# Designing a minibinder against glutathione S-transferase Z1

The target is the C-terminal domain of glutathione S-transferase Z1 from Arabidopsis thaliana.

Target sequence: DLHKRAVNYQAMSIVLSGIQPHQNLAVIRYIEEKINVEEKTAWVNNAITKGFTALEKLLVNCAGKHATGDEIYLADLFLAPQIHGAINRFQINMEPYPTLAKCYESYNELPAFQNALPEKQPDAPS

Starting binder: MIEVRSEEEARRIARELARRGRLIAVTFRFRRNTYLFYAAENGAAMLWREDPEGNLYPVLAIEPR

Backbone model:
């Protein structure tokens, strides 16, 4: 399905080009050192919320159990760790993004995906 | 978790796992970095590098067949 494939690539692009560069360690450390931790937090939150807003609009009409239907596709492989980190590292509220939140709930029901979560590893920092 | 000797070894194993066409996620470790690998039945796969602060960097992406 050409439309399904296009949406998956667009979701991938939003994450890789729209969100991840702005939470890059070198970038956020620079902001923290040159300004303060509050400005670093604001920078990251702005990037994530803008990206999640775009993702929500992109996926609202094509999501099923997962991002673009009932099967795991490329977009889900980017969303699972991105949403996990947004919630657990940056305390992003998912209430504005119900489609993304539902996808994340579906990933949490997959034992295979739970095995990869950093906090579930035996040697993970607490 | 699979300990590897290099990031290149993690990439090699990830490609092998993706070819199997299964829904799977695996964690690799090399030095202080953790690598999060996700793969779908259609052959799509993604390998992330996670630094000690929890930031994710894309390392390898494989398109669905």
């Amino acid at each position: 399905d050409l439309h399904k494939r296009a949406v998956n690539y667009q979701a991938m692009s939003i994450v890789l080009s729209g969100i991840q560069p702005h939470q890059n360690l070198a970038v956020i450390r620079y902001i923290e050192e040159k300004i303060n931790v509050e400005e670093k937090t604001a920078w990251v939150n702005n990037a994530i919320t803008k990206g999640f807003t775009a993702l929500e609009k992109l996926l609202v009409n094509c999501a099923g159990k997962h991002a673009t239907g009932d099967e795991i596709y490329l977009a889900d492989l980017f969303l699972a760790p991105q949403i996990h980190g947004a919630i657990n590292r940056f305390q992003i509220n998912m209430e504005p993004y119900p489609t993304l939140a539902k996808c994340y709930e579906s990933y949490n029901e997959l034992p295979a995906f739970q095995n990869a979560l950093p906090e579930k590893q035996p040697d993970a920092p607490s | 978790m699979i300990e590897v000797r290099s990031e290149e070894e993690a990439r090699r194993i990830a490609r092998e796992l993706a070819r199997r066409g299964r829904l799977i996620a695996v964690t690799f470790r090399f030095r202080r970095n953790t690598y999060l690998f996700y793969a779908a039945e259609n052959g799509a796969a993604m390998l992330w590098r996670e630094d000690p602060e929890g930031n994710l960097y894309p390392v390898l992406a494989i398109e669905p067949r």

All structures and binding effects here come from computer predictions, not measurements.

## The binder's sheet and the target's helices

Round 1 puts A39W and N55F into the starting binder, our initial baseline, and the result is predicted to bind far more weakly. Binder Ala39 only grazes target Leu77, while Asn55 hydrogen-bonds to target Arg89, which a phenylalanine side chain cannot do. The variant has no reliable bound structure, so that missing bond and crowding by tryptophan are only possible causes.

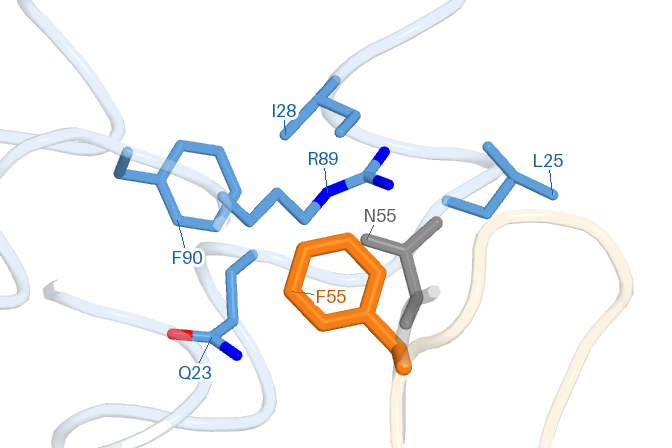
N55F near target Leu25, Ile28, Arg89 and Phe90, with the old side chain gray, the new one orange and target residues blue. The close-ups each come from a single predicted structure, whose polar contacts are dashed; only those that persist from model to model count as bonds in the text.

Round 2 tries V26W and T27H, for a slight predicted loss. Binder position 26 skims target Ala116 with either side chain. His27 engages more than threonine did, hydrogen-bonding to the backbone of target Ala116 and packing against Ala116, Leu117 and Pro118. Elsewhere, binder Glu53 loses its backbone hydrogen bond to target Arg89. These mixed changes don't clearly explain the dip, and both edits are dropped.

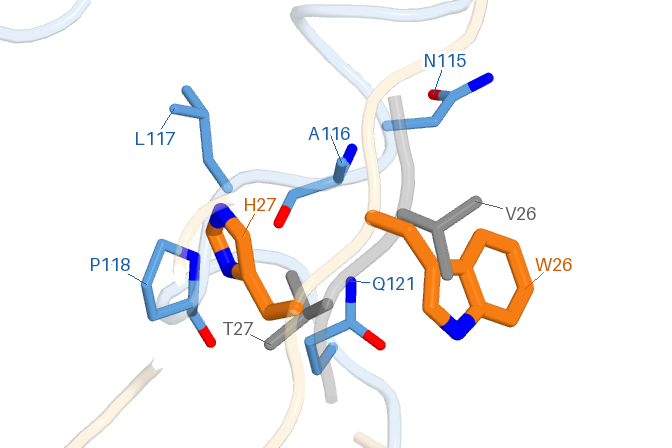
V26W and T27H beside target Ala116, Leu117 and Pro118.

With Y38W and A44D in round 3, computed binding is about the same. Binder Trp38 keeps tyrosine's contacts with target Leu77 and Phe113 but trades Pro81 and Ala116 for Ile72, Ala80, Tyr107 and Leu110. Binder Asp44 adds a salt bridge to target Arg5. However, the binder shifts, and its Leu23 and Ala25 leave target Phe113, perhaps cancelling the benefit. The baseline stands.

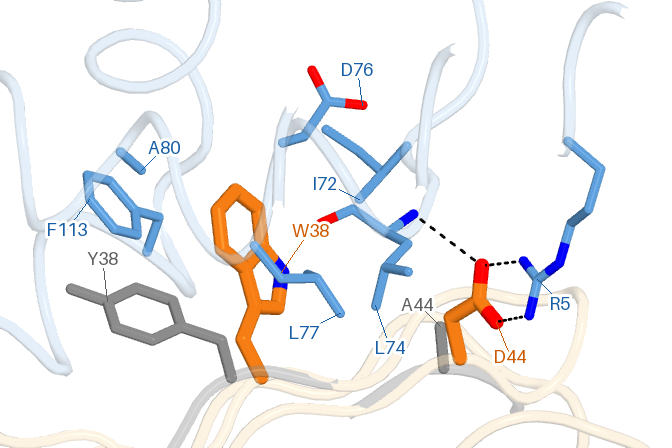
Y38W and A44D among target Arg5, Ile72, Leu74, Leu77 and Phe113.

Round 4, N55D with L56V, is expected to reduce affinity and is set aside. In the baseline, Asn55 bonds to target Arg89 and Leu56 rests on target Pro81. Aspartate looks like a natural partner for arginine, while the shorter valine might not reach the proline, but no dependable complex emerges to check either idea.

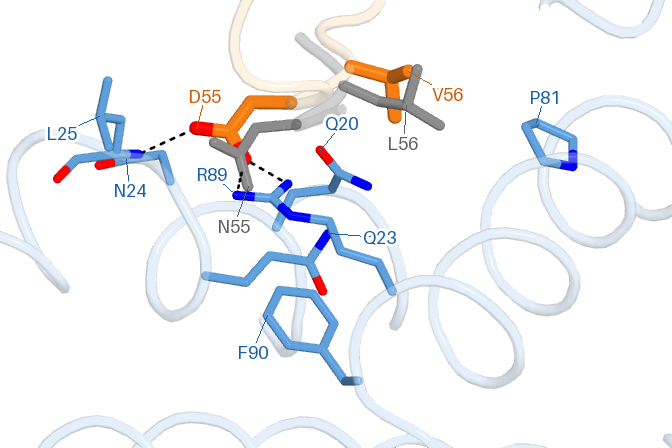
N55D and L56V with target Gln20, Pro81, Arg89 and Phe90.

Round 5 combines Y38P and A61V, and computed binding goes down, so neither stays. Binder Tyr38 normally covers target Leu77, Pro81, Phe113 and Ala116, whereas Ala61 hardly reaches target Phe78. The new placement is uncertain. Proline removes the ring and lacks the backbone NH used in strand pairing, making it a plausible culprit.

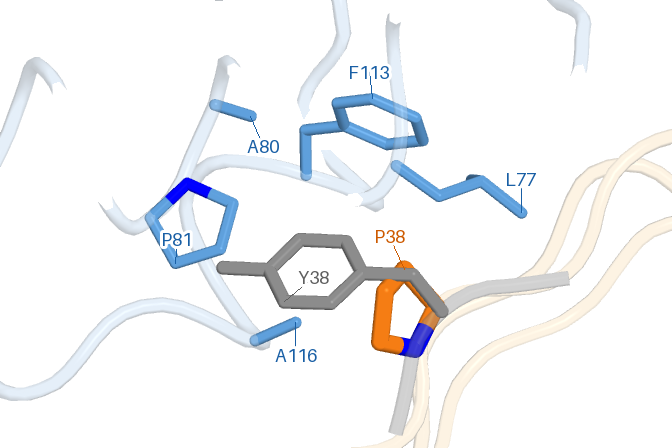
Y38P facing target Leu77, Pro81, Phe113 and Ala116.

Y38F and A44Y, in round 6, give what is expected to be a weaker binder, and are also discarded. Phenylalanine removes only the hydroxyl of binder Tyr38, while tyrosine adds considerable bulk where Ala44 meets target Leu74. Crowding there is a reasonable guess, though the modelled complex is too uncertain to show it.

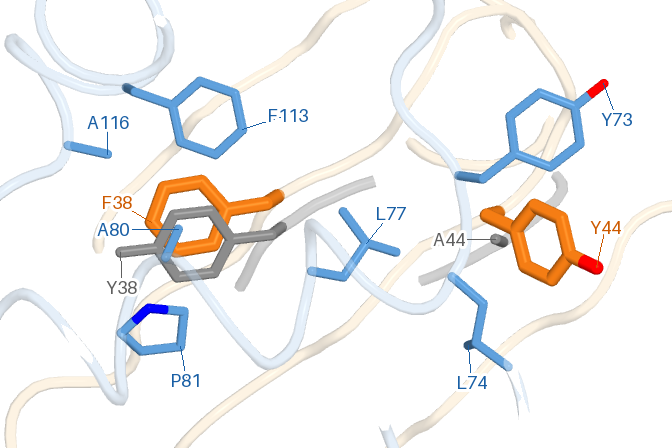
Y38F and A44Y near target Tyr73, Leu74, Leu77 and Phe113.

## The sheet, the loops and the binder's tail

Round 7 pairs Y38L with P64E, and this design is predicted to bind more tightly. Binder Leu38 still reaches target Leu77, Pro81 and Phe113, so this hydrophobic patch apparently needs no aromatic partner. In the binder's tail, Pro64 had no lasting contact, but Glu64 forms a salt bridge with target Arg5. Either edit could be responsible, and both enter the new baseline.

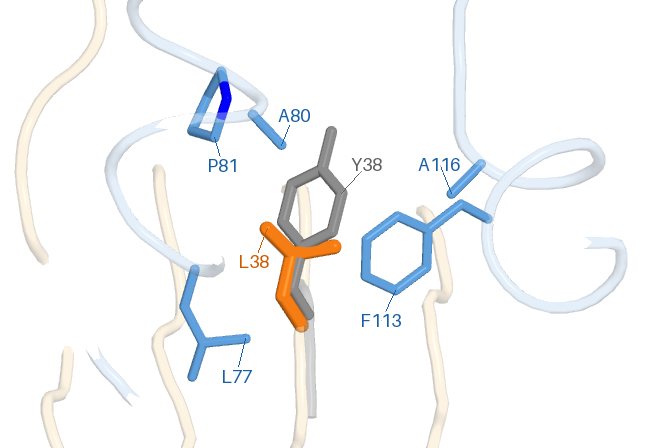
Y38L against target Leu77, Pro81 and Phe113.

Round 8 brings L56I and E64Y, a predicted loss. Binder Ile56 contacts target Gln20 instead of Pro81. Tyr64 still lies against target Arg5, but offers a hydrogen bond in place of the salt bridge. Binder Trp48 also loses its bond to the backbone of target Leu77. Poorer charge pairing or altered packing could account for this, and the baseline is unchanged.

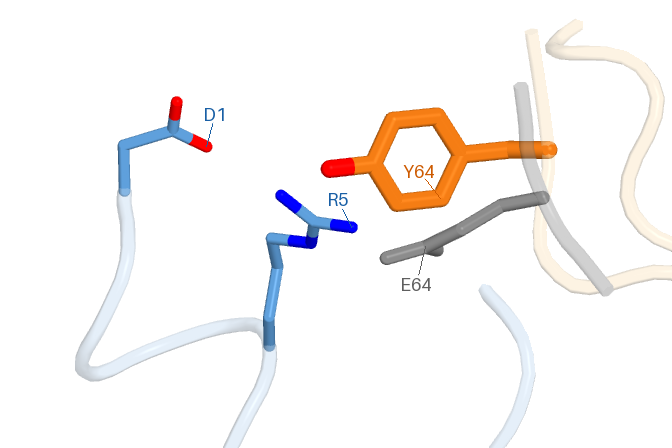
E64Y next to target Asp1 and Arg5.

In round 9, A40M and E53W send computed binding sharply down, and neither is kept. Binder Ala40 sits against target Ile72, where methionine may not fit. Glu53 packs against target Leu25 and makes a salt bridge to target Arg29 that tryptophan cannot reproduce. Without a trustworthy structure, both explanations remain tentative.

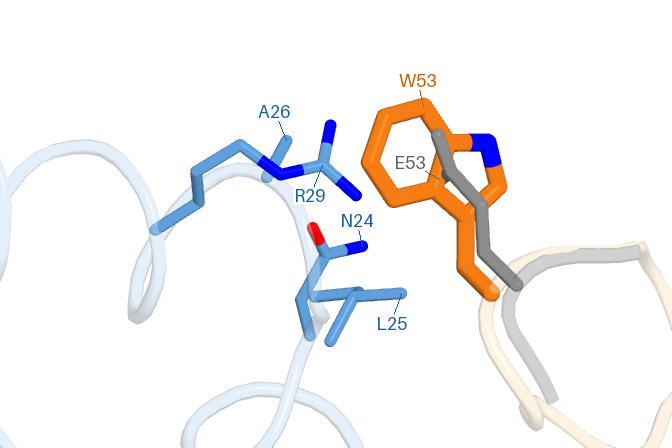
E53W near target Leu25 and Arg29, with the old binder overlaid on the new pose.

Round 10 tests L36E with E64P, which is expected to reduce affinity greatly. Glutamate puts a charge where binder Leu36 makes a nonpolar contact with target Ala116, and restoring Pro64 removes the acidic partner of target Arg5. Both could be costly, although the variant cannot be placed with confidence. The round 7 design remains the baseline.

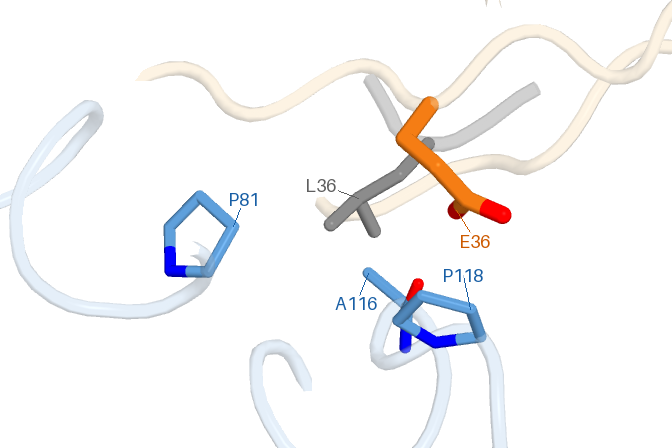
L36E opposite target Pro81, Ala116 and Pro118.

## The binder's helix, strands and tail

Round 11 makes L17K and R20S, with essentially no predicted change. Both positions lie on the binder's helix and make no persistent target contact before or after, which probably explains their tolerance. Neither edit is carried forward.

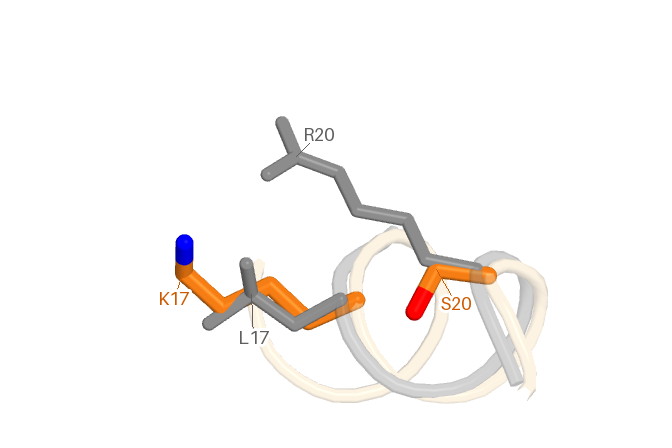
L17K and R20S, with no target residue near enough to draw.

V26E and E63R, in round 12, are expected to enhance affinity. Binder Glu26 has no stable contact, where valine only brushed target Ala116. Arg63 packs against target Tyr9, which Glu63 scarcely touches in the baseline. Arginine often sits well against aromatic rings, so it is the more obvious contributor, though it isn't tested alone. Binder Leu56 and Pro58 also pick up target Pro118 and Gln20, respectively. This becomes the baseline.

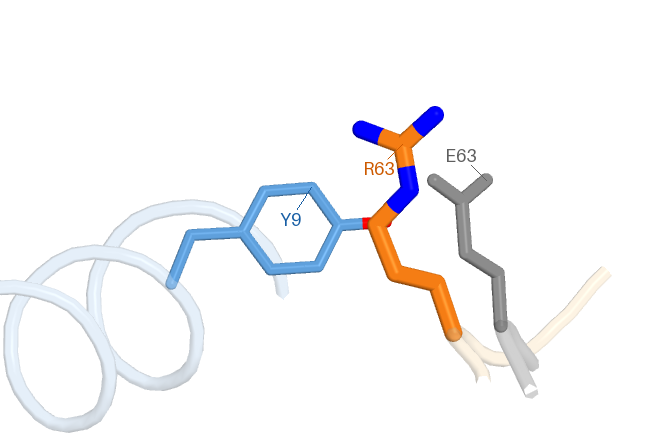
E63R alongside target Tyr9.

Round 13 applies L36Q and R63E, for a large predicted loss. Binder Leu36 packs against target Pro81 and Ala116, which Gln36 only skims, and binder Leu23 and Ala25 lose target Ile72 and Phe113. Yet Glu63 gains a salt bridge to target Arg5 and a hydrogen bond to Tyr9, so the contacts don't fully explain the size of the drop. Both edits are rejected.

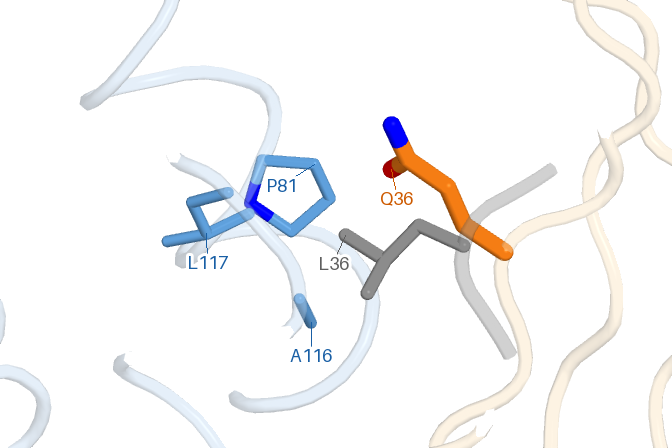
L36Q near target Pro81, Ala116 and Leu117.

Round 14 repeats L36Q, now with M46V, and computed binding holds about level. Binder Gln36 moves to target Pro118, while Val46 keeps methionine's contacts with target Leu77 and Phe78. Glutamine can therefore be tolerated at position 36. That casts suspicion on R63E, or its pairing with L36Q, in the previous round, although Val46 might be compensating here. The baseline stays put.

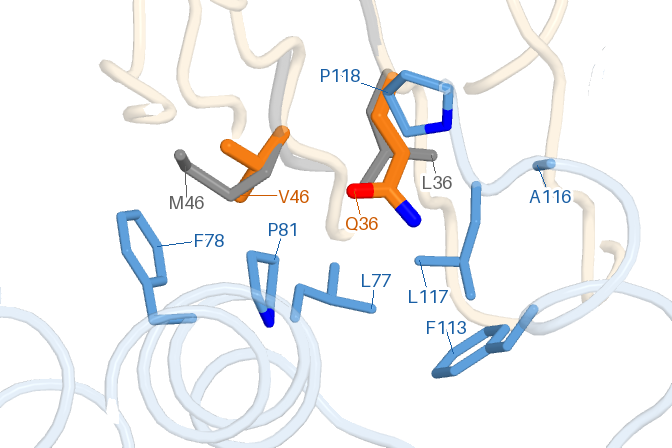
L36Q and M46V with target Leu77, Phe78, Pro81 and Pro118.

## Around the turn between the third and fourth strands

Round 15 reverses charges with E26K and E50K, leaving predicted affinity much as it was. Binder Lys26 just reaches target Ala116, and Lys50 retains glutamate's packing against target Pro118 while adding Gln121. Neither site seems to demand a particular charge, unless the effects cancel. The edits are not adopted.

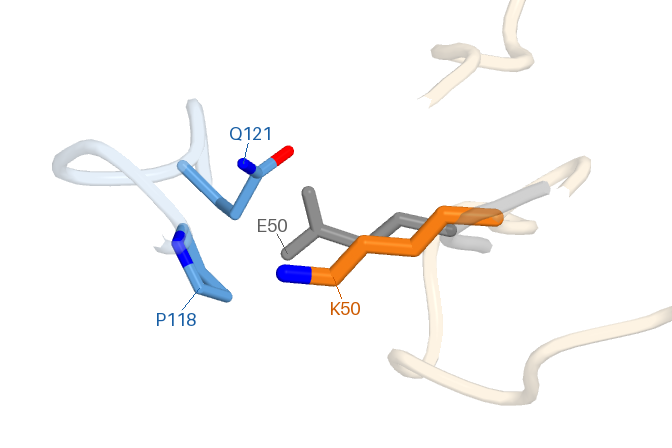
E50K beside target Pro118 and Gln121.

Round 16 introduces A45F and G54Y, and the variant is predicted to bind more weakly. Binder position 45 stays at the margin of target Leu77. Tyr54 reaches target Pro125, where glycine only grazed Arg89, but binder Leu23 loses target Ile72 and Phe113. The added bulk may disturb how the sheet sits, or the turn may need glycine's flexibility. The baseline is retained.

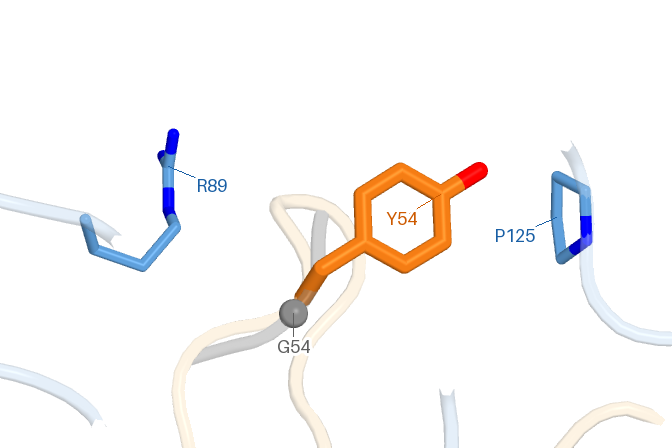
G54Y with target Arg89 and Pro125.

Round 17 makes E53H and N55Y, and computed binding goes up. Binder His53 gives up the backbone hydrogen bond to target Arg89 and only brushes Leu25. Tyr55 packs against target Ile28 and Phe90, whereas the baseline's Asn55 hardly engages the target. That hydrophobic contact may drive the predicted gain, but the edits aren't separated. The similar Phe55 fared badly in round 1, possibly because it came with A39W or lacks the hydroxyl. Both new edits are kept.

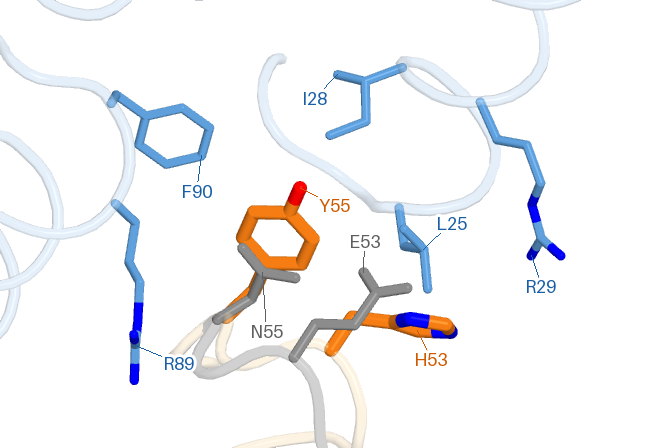
E53H and N55Y among target Leu25, Ile28, Arg89 and Phe90.

## The interface as a whole

The best design is the one from round 17, carrying V26E, Y38L, E53H, N55Y, E63R and P64E. It is predicted to bind far more tightly than the starting binder, with a confidently modelled interface.

Final binder: MIEVRSEEEARRIARELARRGRLIAETFRFRRNTYLFLAAENGAAMLWREDPHGYLYPVLAIRER

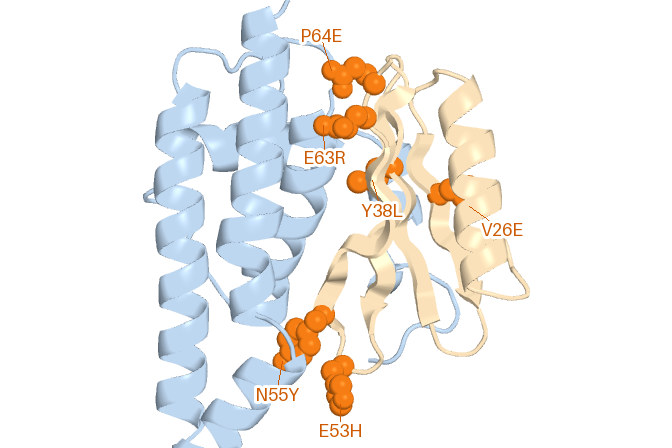
The final complex, with the target pale blue, the binder pale orange and side chains that differ from the start as orange spheres.

The predictions favor a largely hydrophobic sheet face over target Leu77, Phe78, Pro81, Phe113 and Ala116. Binder Leu36, Leu38, Met46, Trp48 and Leu56 supply it, with Trp48 also hydrogen-bonding to the backbone of target Leu77. Alongside, the binder's small Ala40 and Ala44 fit against target Ile72, Tyr73 and Leu74.

Around that core, the favored binder has tyrosine at 55 for target Ile28 and Phe90, arginine at 63 for target Tyr9, and glutamate at 64 for target Arg5. Binder Thr27 adds hydrogen bonds to target Gln121 and the Ala116 backbone. Binder positions 17, 20 and 26 appear comparatively permissive.

Because the edits came in pairs, the cautions are inferences too. On the binder, the predictions argue against proline at 38, a negative charge at 36, bulky replacements at 39, 40, 44, 45 or 54, beta-branched residues at 56, and giving up Arg63 or Glu64.